Biochemist: Which surface of this bacterial DUF4399 domain-containing protein does the nanobody cover? Both chains are numbered sequentially, with no antibody scheme.

The target is MQKFKLKMLVLSMGLALAPSLATAGEHTGKDHTGPYFISPKNGETVSSTFTVVMGIEAMKVHKAGEIIEGTGHHHLIIDGAYVPEHKAVPADKQHIHFGKGQTETEVTLSPGKHTLTLQFANGIHQSYGKKMSTTIEVNVK

The starting nanobody is QLQLVESGGGLVQAGGSMRLSCAASRNIETYWMGWHRQAPGKQRELVAKIAEDDTYYADSVKGRFTISRDNTKNTVYLQMNSLKVEDTAVYYCAAQDFADGDRYWGQGTQVTVSS

Predicted starting complex, target first:
């Protein structure tokens, strides 16, 4: 099944998407199971206060408290790197926890270039590592 | 739930000074605390923010405004010097909790700068 799925059969690709997916090797057998930004988009120019909307497909969003297999919650990291697997995500000025299962937040940043990193973690805030993280850049007016 | 109460607004002449205060209902050490303002017909904009030892200022207020906090009083201040008519706005205290992402806003205090 898995060995056929992406190499042999999916030429047709019913894709309408092919041009945009031809970038960056997304169809090289890699699953994009990590969190992603619904908004803003990578490289977007935003006002000083803007909304971040966070998505994930491979796991369910669940509130913090207990380790429940297949679940976790979002963390937003401002101007910082992903958190290594198994390490606790800090709670500080750069690391915001969404431990009630929030999938969106207002963010206020100074003008200029910033990175935003989503990190998914289990119910006791232990990171699922780089595969469950995504970084974008925004330009804040 | 965090409650924020602003005080210190009012009428001031251009060139004058004013200090705003924001009293929080509990300890603020684990929050981003900030001041935003909204002038008539304008969108709300960040003025200044503080967390731990980091501060930020909008370009329009740098050198004139100072944000500070007193953790023993759970209070954040905005010292506004060299006020301009353009600084006329409702000023709002805001907070965001590092640990759960919740955001809080005060009711706002009017600052009016007359020429």
């Amino acid at each position: 099944m898995q060995k056929f799925k992406l190499k042999m059969l999916v030429l047709s690709m019913g894709l309408a998407l092919a041009p945009s997916l031809a970038t960056a090797g997304e169809h090289t057998g890699k699953d994009h199971t990590g969190p992603y930004f619904i908004s803003p988009k990578n490289g977007e120019t935003v006002s000083s206060t803007f909304t971040v909307v966070m998505g994930i497909e491979a796991m369910k969003v669940h509130k913090a408290g207990e380790i429940i297999e297949g679940t976790g919650h979002h963390h937003l990291i401002i101007d910082g790197a992903y958190v290594p697997e198994h390490k606790a995500v800090p709670a500080d000025k750069q690391h915001i926890h969404f431990g009630k299962g929030q999938t969106e937040t207002e963010v206020t940043l100074s003008p200029g270039k910033h990175t935003l990193t989503l990190q998914f973690a289990n119910g006791i805030h232990q990171s699922y590592g780089k595969k469950m993280s995504t970084t974008i850049e925004v330009n804040v007016k | 739930q965090l409650q924020l109460v602003e005080s210190g607004g009012g009428l001031v002449q251009a060139g004058g000074s004013m200090r705003l205060s924001c009293a929080a209902s509990r300890n603020i050490e684990t929050y981003w605390m900030g001041w935003h303002r909204q002038a008539p017909g304008k969108q709300r904009e960040l003025v200044a923010k503080i967390a731990e030892d980091d501060t930020y200022y909008a370009d329009s207020v740098k050198g004139r405004f100072t944000i500070s906090r007193d953790n023993t009083k759970n209070t954040v201040y905005l010292q506004m010097n060299s006020l301009k008519v353009e600084d006329t706005a409702v000023y709002y205290c805001a907070a965001q909790d590092f640990a759960d992402g919740d955001r809080y806003w005060g009711q706002g205090t009017q600052v009016t700068v007359s020429s």

Structural biologist: It covers strands and loops mainly between target Ala91 and Pro111, including charged Lys93, Lys100 and Glu106. All complexes here are models, and the binding outcomes drawn from them are predicted, not measured.

Biochemist: What does the first trial give, with Tyr56 to Arg in CDR2 and Asp100 to Ser in CDR3?

Structural biologist: Predicted binding is essentially unchanged, so the start remains the parent sequence. Arg56 only grazes target Ser110, where tyrosine packs. Position 100 hydrogen-bonds to target Gln102 through its backbone, which serine does too.

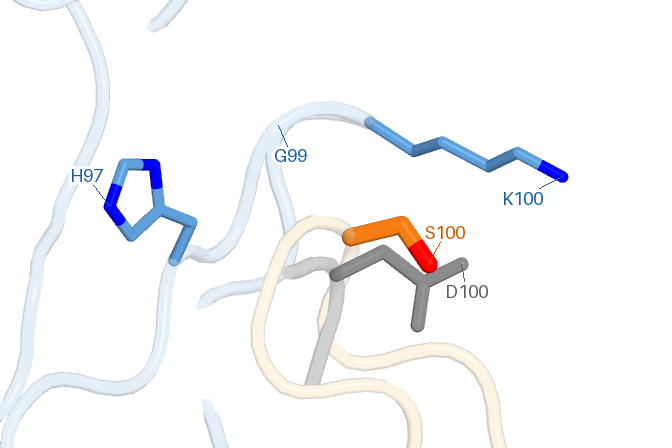
Asp100 to Ser near target His97, Gly99 and Lys100, with the old side chain gray, the new one orange and target residues blue. The close-ups each come from a single predicted structure, whose polar contacts are dashed; some don't hold up in repeat predictions, and the text doesn't count them.

Biochemist: And Phe98 to Trp in CDR3?

Structural biologist: Computed binding goes up, and Trp98 enters the parent sequence. Both rings lie against target Ala91, Asp92, Lys93 and Ile96, with a backbone hydrogen bond to His97. The larger indole may cover this patch better, although binder Asp53 loses its salt bridge to Lys93.

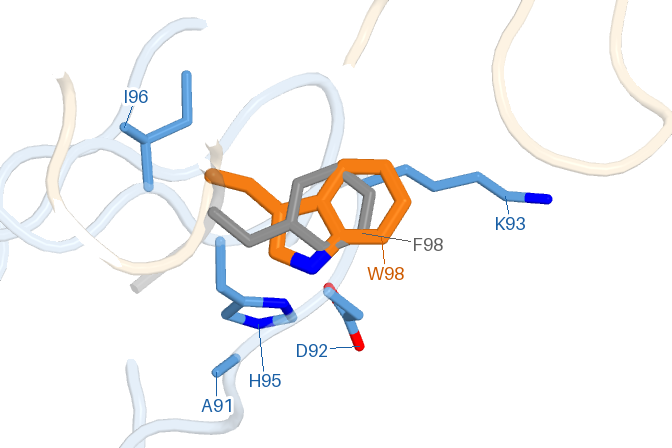
Phe98 to Trp beside target Ala91, Asp92, Lys93 and Ile96.

Biochemist: What about Asp102 to Gln, in the same loop?

Structural biologist: Predicted binding is reduced. Aspartate forms a salt bridge with target Lys100, whereas neutral glutamine finds no lasting contact, so the charge probably matters.

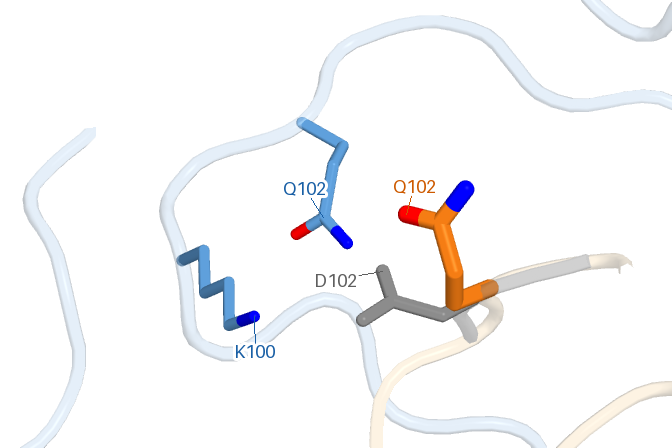
Asp102 to Gln near target Lys100 and Gln102.

Biochemist: How do Trp98 to Phe and Arg103 to Lys fare together in CDR3?

Structural biologist: The pair is computed to be unfavorable, and the pose shifts. Phe98 keeps the same partners. Lys103 retains the salt bridge to target Glu106 but loses arginine's packing there and its hydrogen bond to target Thr108. Either mutation could contribute.

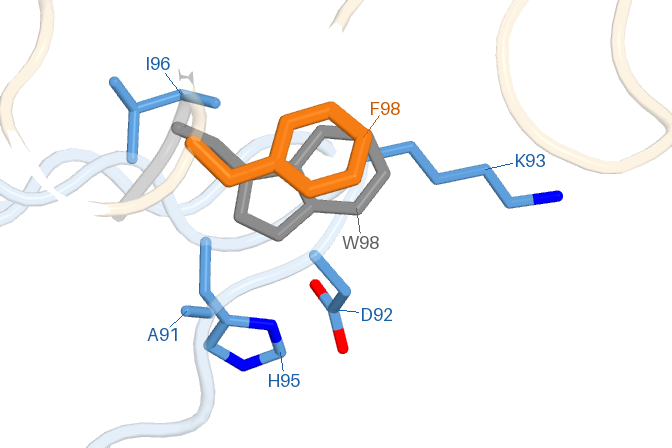
Trp98 to Phe near target Lys93 and Ile96, with the old binder laid onto the new pose.

Biochemist: And Arg103 to Asp?

Structural biologist: Computed binding goes down sharply, and the variant cannot be placed reliably. A carboxylate replacing the positive partner of target Glu106 would presumably repel it.

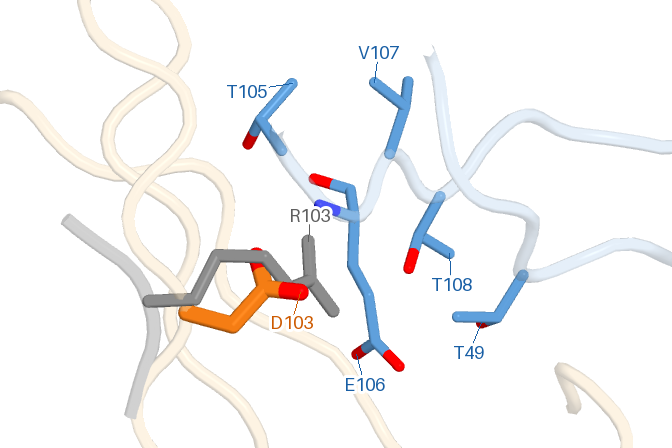
Arg103 to Asp, laid onto the earlier pose, near target Glu106 and Thr108.

Biochemist: What does Tyr56 to Ser do?

Structural biologist: Predicted binding is improved, and Ser56 is carried forward. Serine only brushes target Ser110, giving up the ring's packing, so the contacts don't explain the gain.

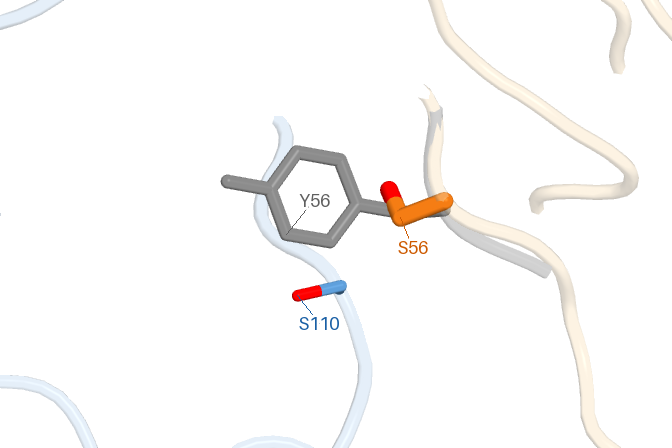
Tyr56 to Ser beside target Ser110.

Biochemist: Then Ser56 to Leu?

Structural biologist: That is computed to be strongly unfavorable. Leucine adds packing against target Thr108, Leu109 and Ser110, but binder Gln96 loses a hydrogen bond to the target's Glu106 backbone, and binder Asp100 a salt bridge to target Lys100. Accommodating the branched side chain may displace CDR3.

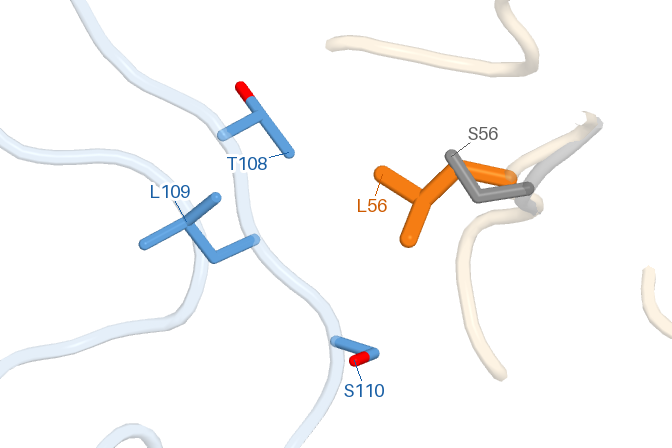
Ser56 to Leu near target Thr108, Leu109 and Ser110, with the old binder laid onto the new pose.

Biochemist: How about Arg103 to Tyr?

Structural biologist: Computed binding goes down. Tyrosine still rests on target Glu106 and hydrogen-bonds to Thr108, and binder Trp105 gains a hydrogen bond to Glu106. The missing salt bridge is the likely cost.

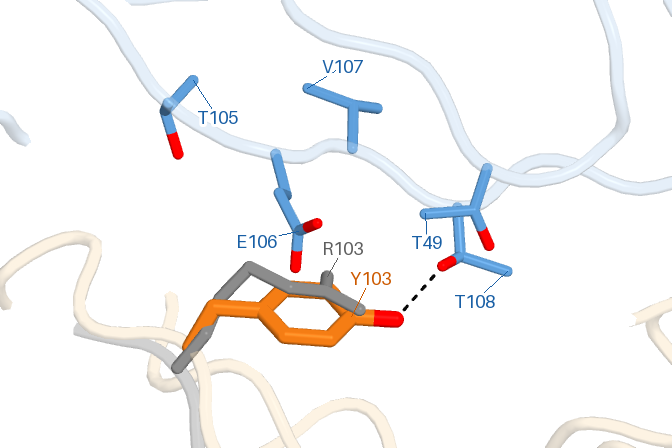
Arg103 to Tyr near target Glu106 and Thr108.

Biochemist: And Met33 to Val in CDR1?

Structural biologist: It is computed to be favorable and joins the parent sequence. Neither residue touches the target consistently, and binder Asp100 loses its salt bridge to target Lys100. Any explanation, such as better support for the loop, goes beyond the contacts.

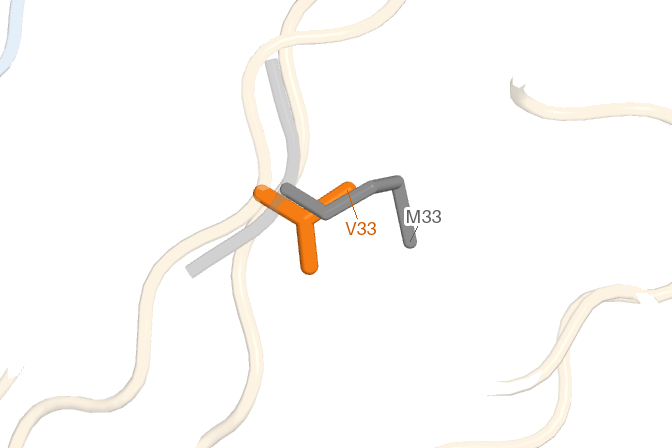
Met33 to Val, with no target residue close enough to draw.

Biochemist: What comes of Ser56 to Phe with Trp98 to Tyr?

Structural biologist: Predicted binding is greatly reduced. Phe56 gains packing against target Ser110 and Pro111, while Tyr98 loses target Ile96. Binder Leu46 leaves target Ser48, although binder Asp100 regains its salt bridge. This trial alone cannot separate the mutations.

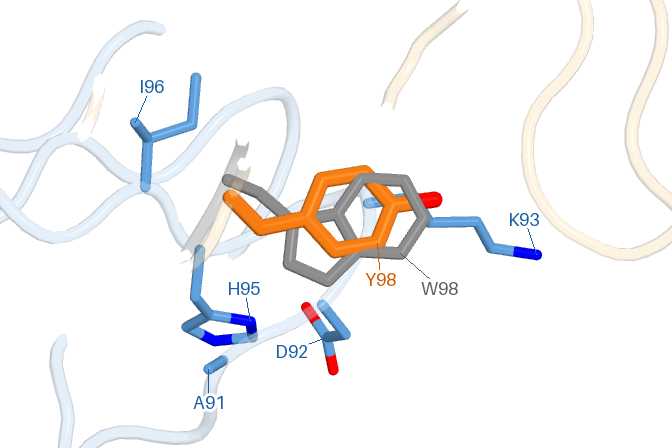
Trp98 to Tyr beside target Ala91, Lys93 and Ile96.

Biochemist: And Trp98 to Tyr alone?

Structural biologist: Computed binding goes down, though less steeply, suggesting that Phe56 adds a penalty in that pair. Tyr98 loses target Ala91 and Ile96, and binder Trp32 trades target Lys93 for Thr108. The smaller, hydroxyl-bearing ring seems to fit this patch less well.

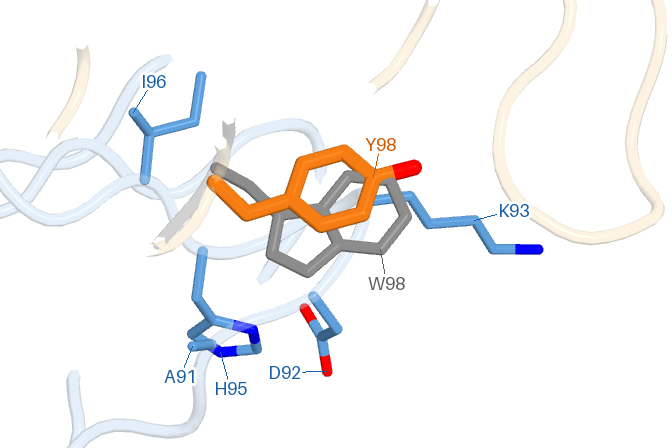
Trp98 to Tyr near target Ala91, Asp92, Lys93 and Ile96.

Biochemist: What about Ser56 to Tyr with Ala99 to Val in CDR3?

Structural biologist: Predicted binding is improved, and both enter the parent sequence. Tyr56 lies against target Ser110 and Pro111, Val99 lightly touches Ala91 as well as His97, and binder Trp105 gains a hydrogen bond to target Glu106. Since serine beats tyrosine in an earlier background, valine or the changed context may be responsible, but neither mutation is isolated here.

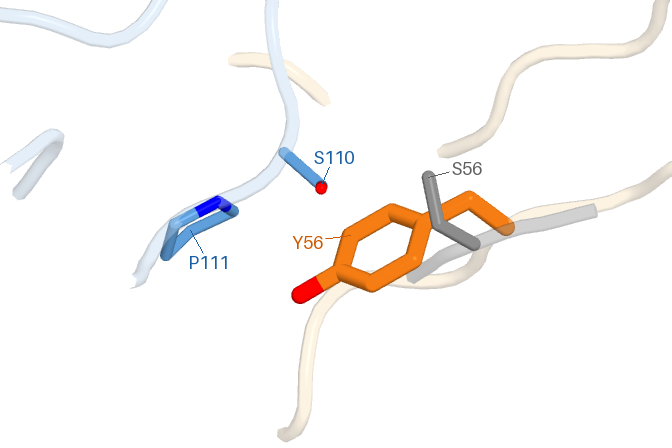
Ser56 to Tyr beside target Ser110 and Pro111.

Biochemist: And Tyr56 to Phe with Asp100 to Glu?

Structural biologist: Computed binding stays about level, so neither is kept. Phenylalanine preserves the ring's packing. The longer glutamate adds a salt bridge to target Lys100, with no net gain for the pair.

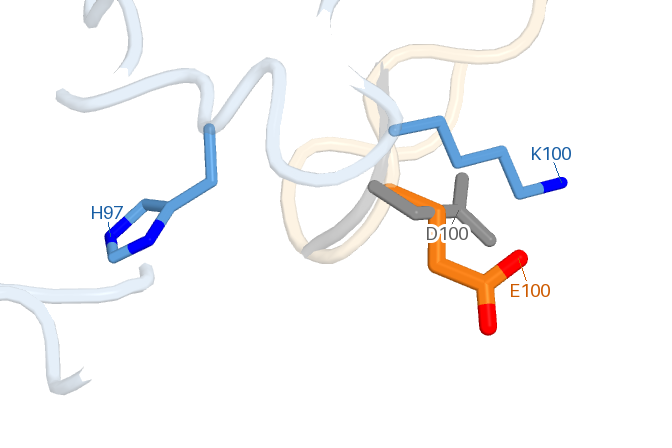
Asp100 to Glu near target His97 and Lys100.

Biochemist: How does Trp32 to Phe in CDR1 fare?

Structural biologist: Predicted binding is about unchanged, and Trp32 stays. Phenylalanine loses the hydrogen bond to the target's Lys93 backbone but contacts both Lys93 and Ile96, perhaps an even trade.

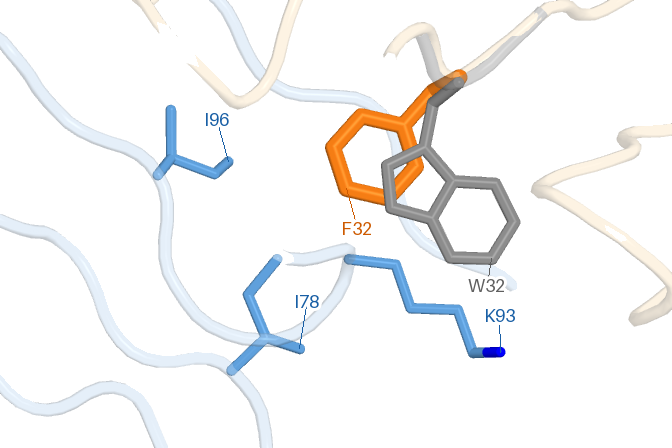
Trp32 to Phe near target Ile78, Lys93 and Ile96.

Biochemist: And Asp102 to Trp?

Structural biologist: It is computed to be strongly unfavorable, with no dependable bound arrangement. The charge that pairs with target Lys100 is gone, and the added bulk may explain why it fares worse than glutamine.

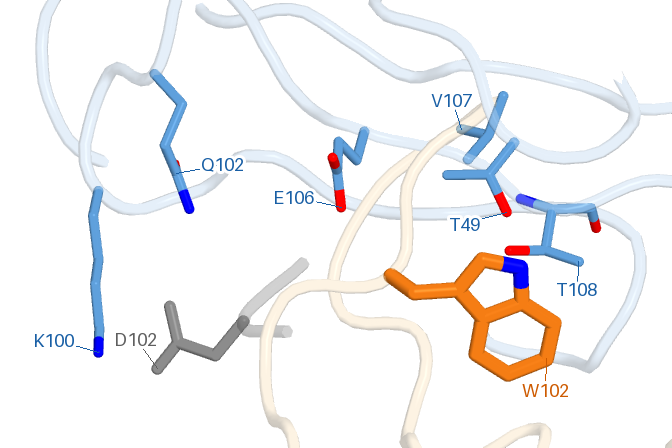
Asp102 to Trp, laid onto the earlier pose, near target Lys100, Gln102 and Glu106.

Biochemist: Which design comes out best overall?

Structural biologist: The one carrying Met33 to Val, Phe98 to Trp and Ala99 to Val, with tyrosine back at 56. Its predicted binding is greatly improved over the start, and its interface is modelled with confidence.

Its sequence is QLQLVESGGGLVQAGGSMRLSCAASRNIETYWVGWHRQAPGKQRELVAKIAEDDTYYADSVKGRFTISRDNTKNTVYLQMNSLKVEDTAVYYCAAQDWVDGDRYWGQGTQVTVSS

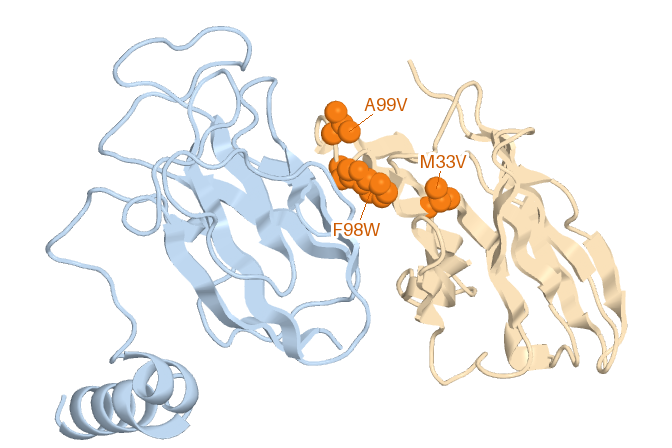
The whole final complex, target pale blue and binder pale orange, with side chains that differ from the start as orange spheres.

Biochemist: So what does this target want from a binder?

Structural biologist: The predictions favor a CDR3 with Trp98 against the target's Ala91 to Ile96 patch, Asp102 paired with target Lys100, and Arg103 engaging target Glu106 and Thr108. The backbones of binder Trp98 and Gly101 hold target His97, while an aromatic residue at binder position 32 and acidic Glu52 and Asp54 surround target Lys93.

In the binder they also favor Val33, and Val99 together with Tyr56. Position 100 appears tolerant, while 56 depends on context. They disfavor leucine at 56, smaller rings at 98 and loss of the charge at 102 or 103, above all through tryptophan at 102 or aspartate at 103.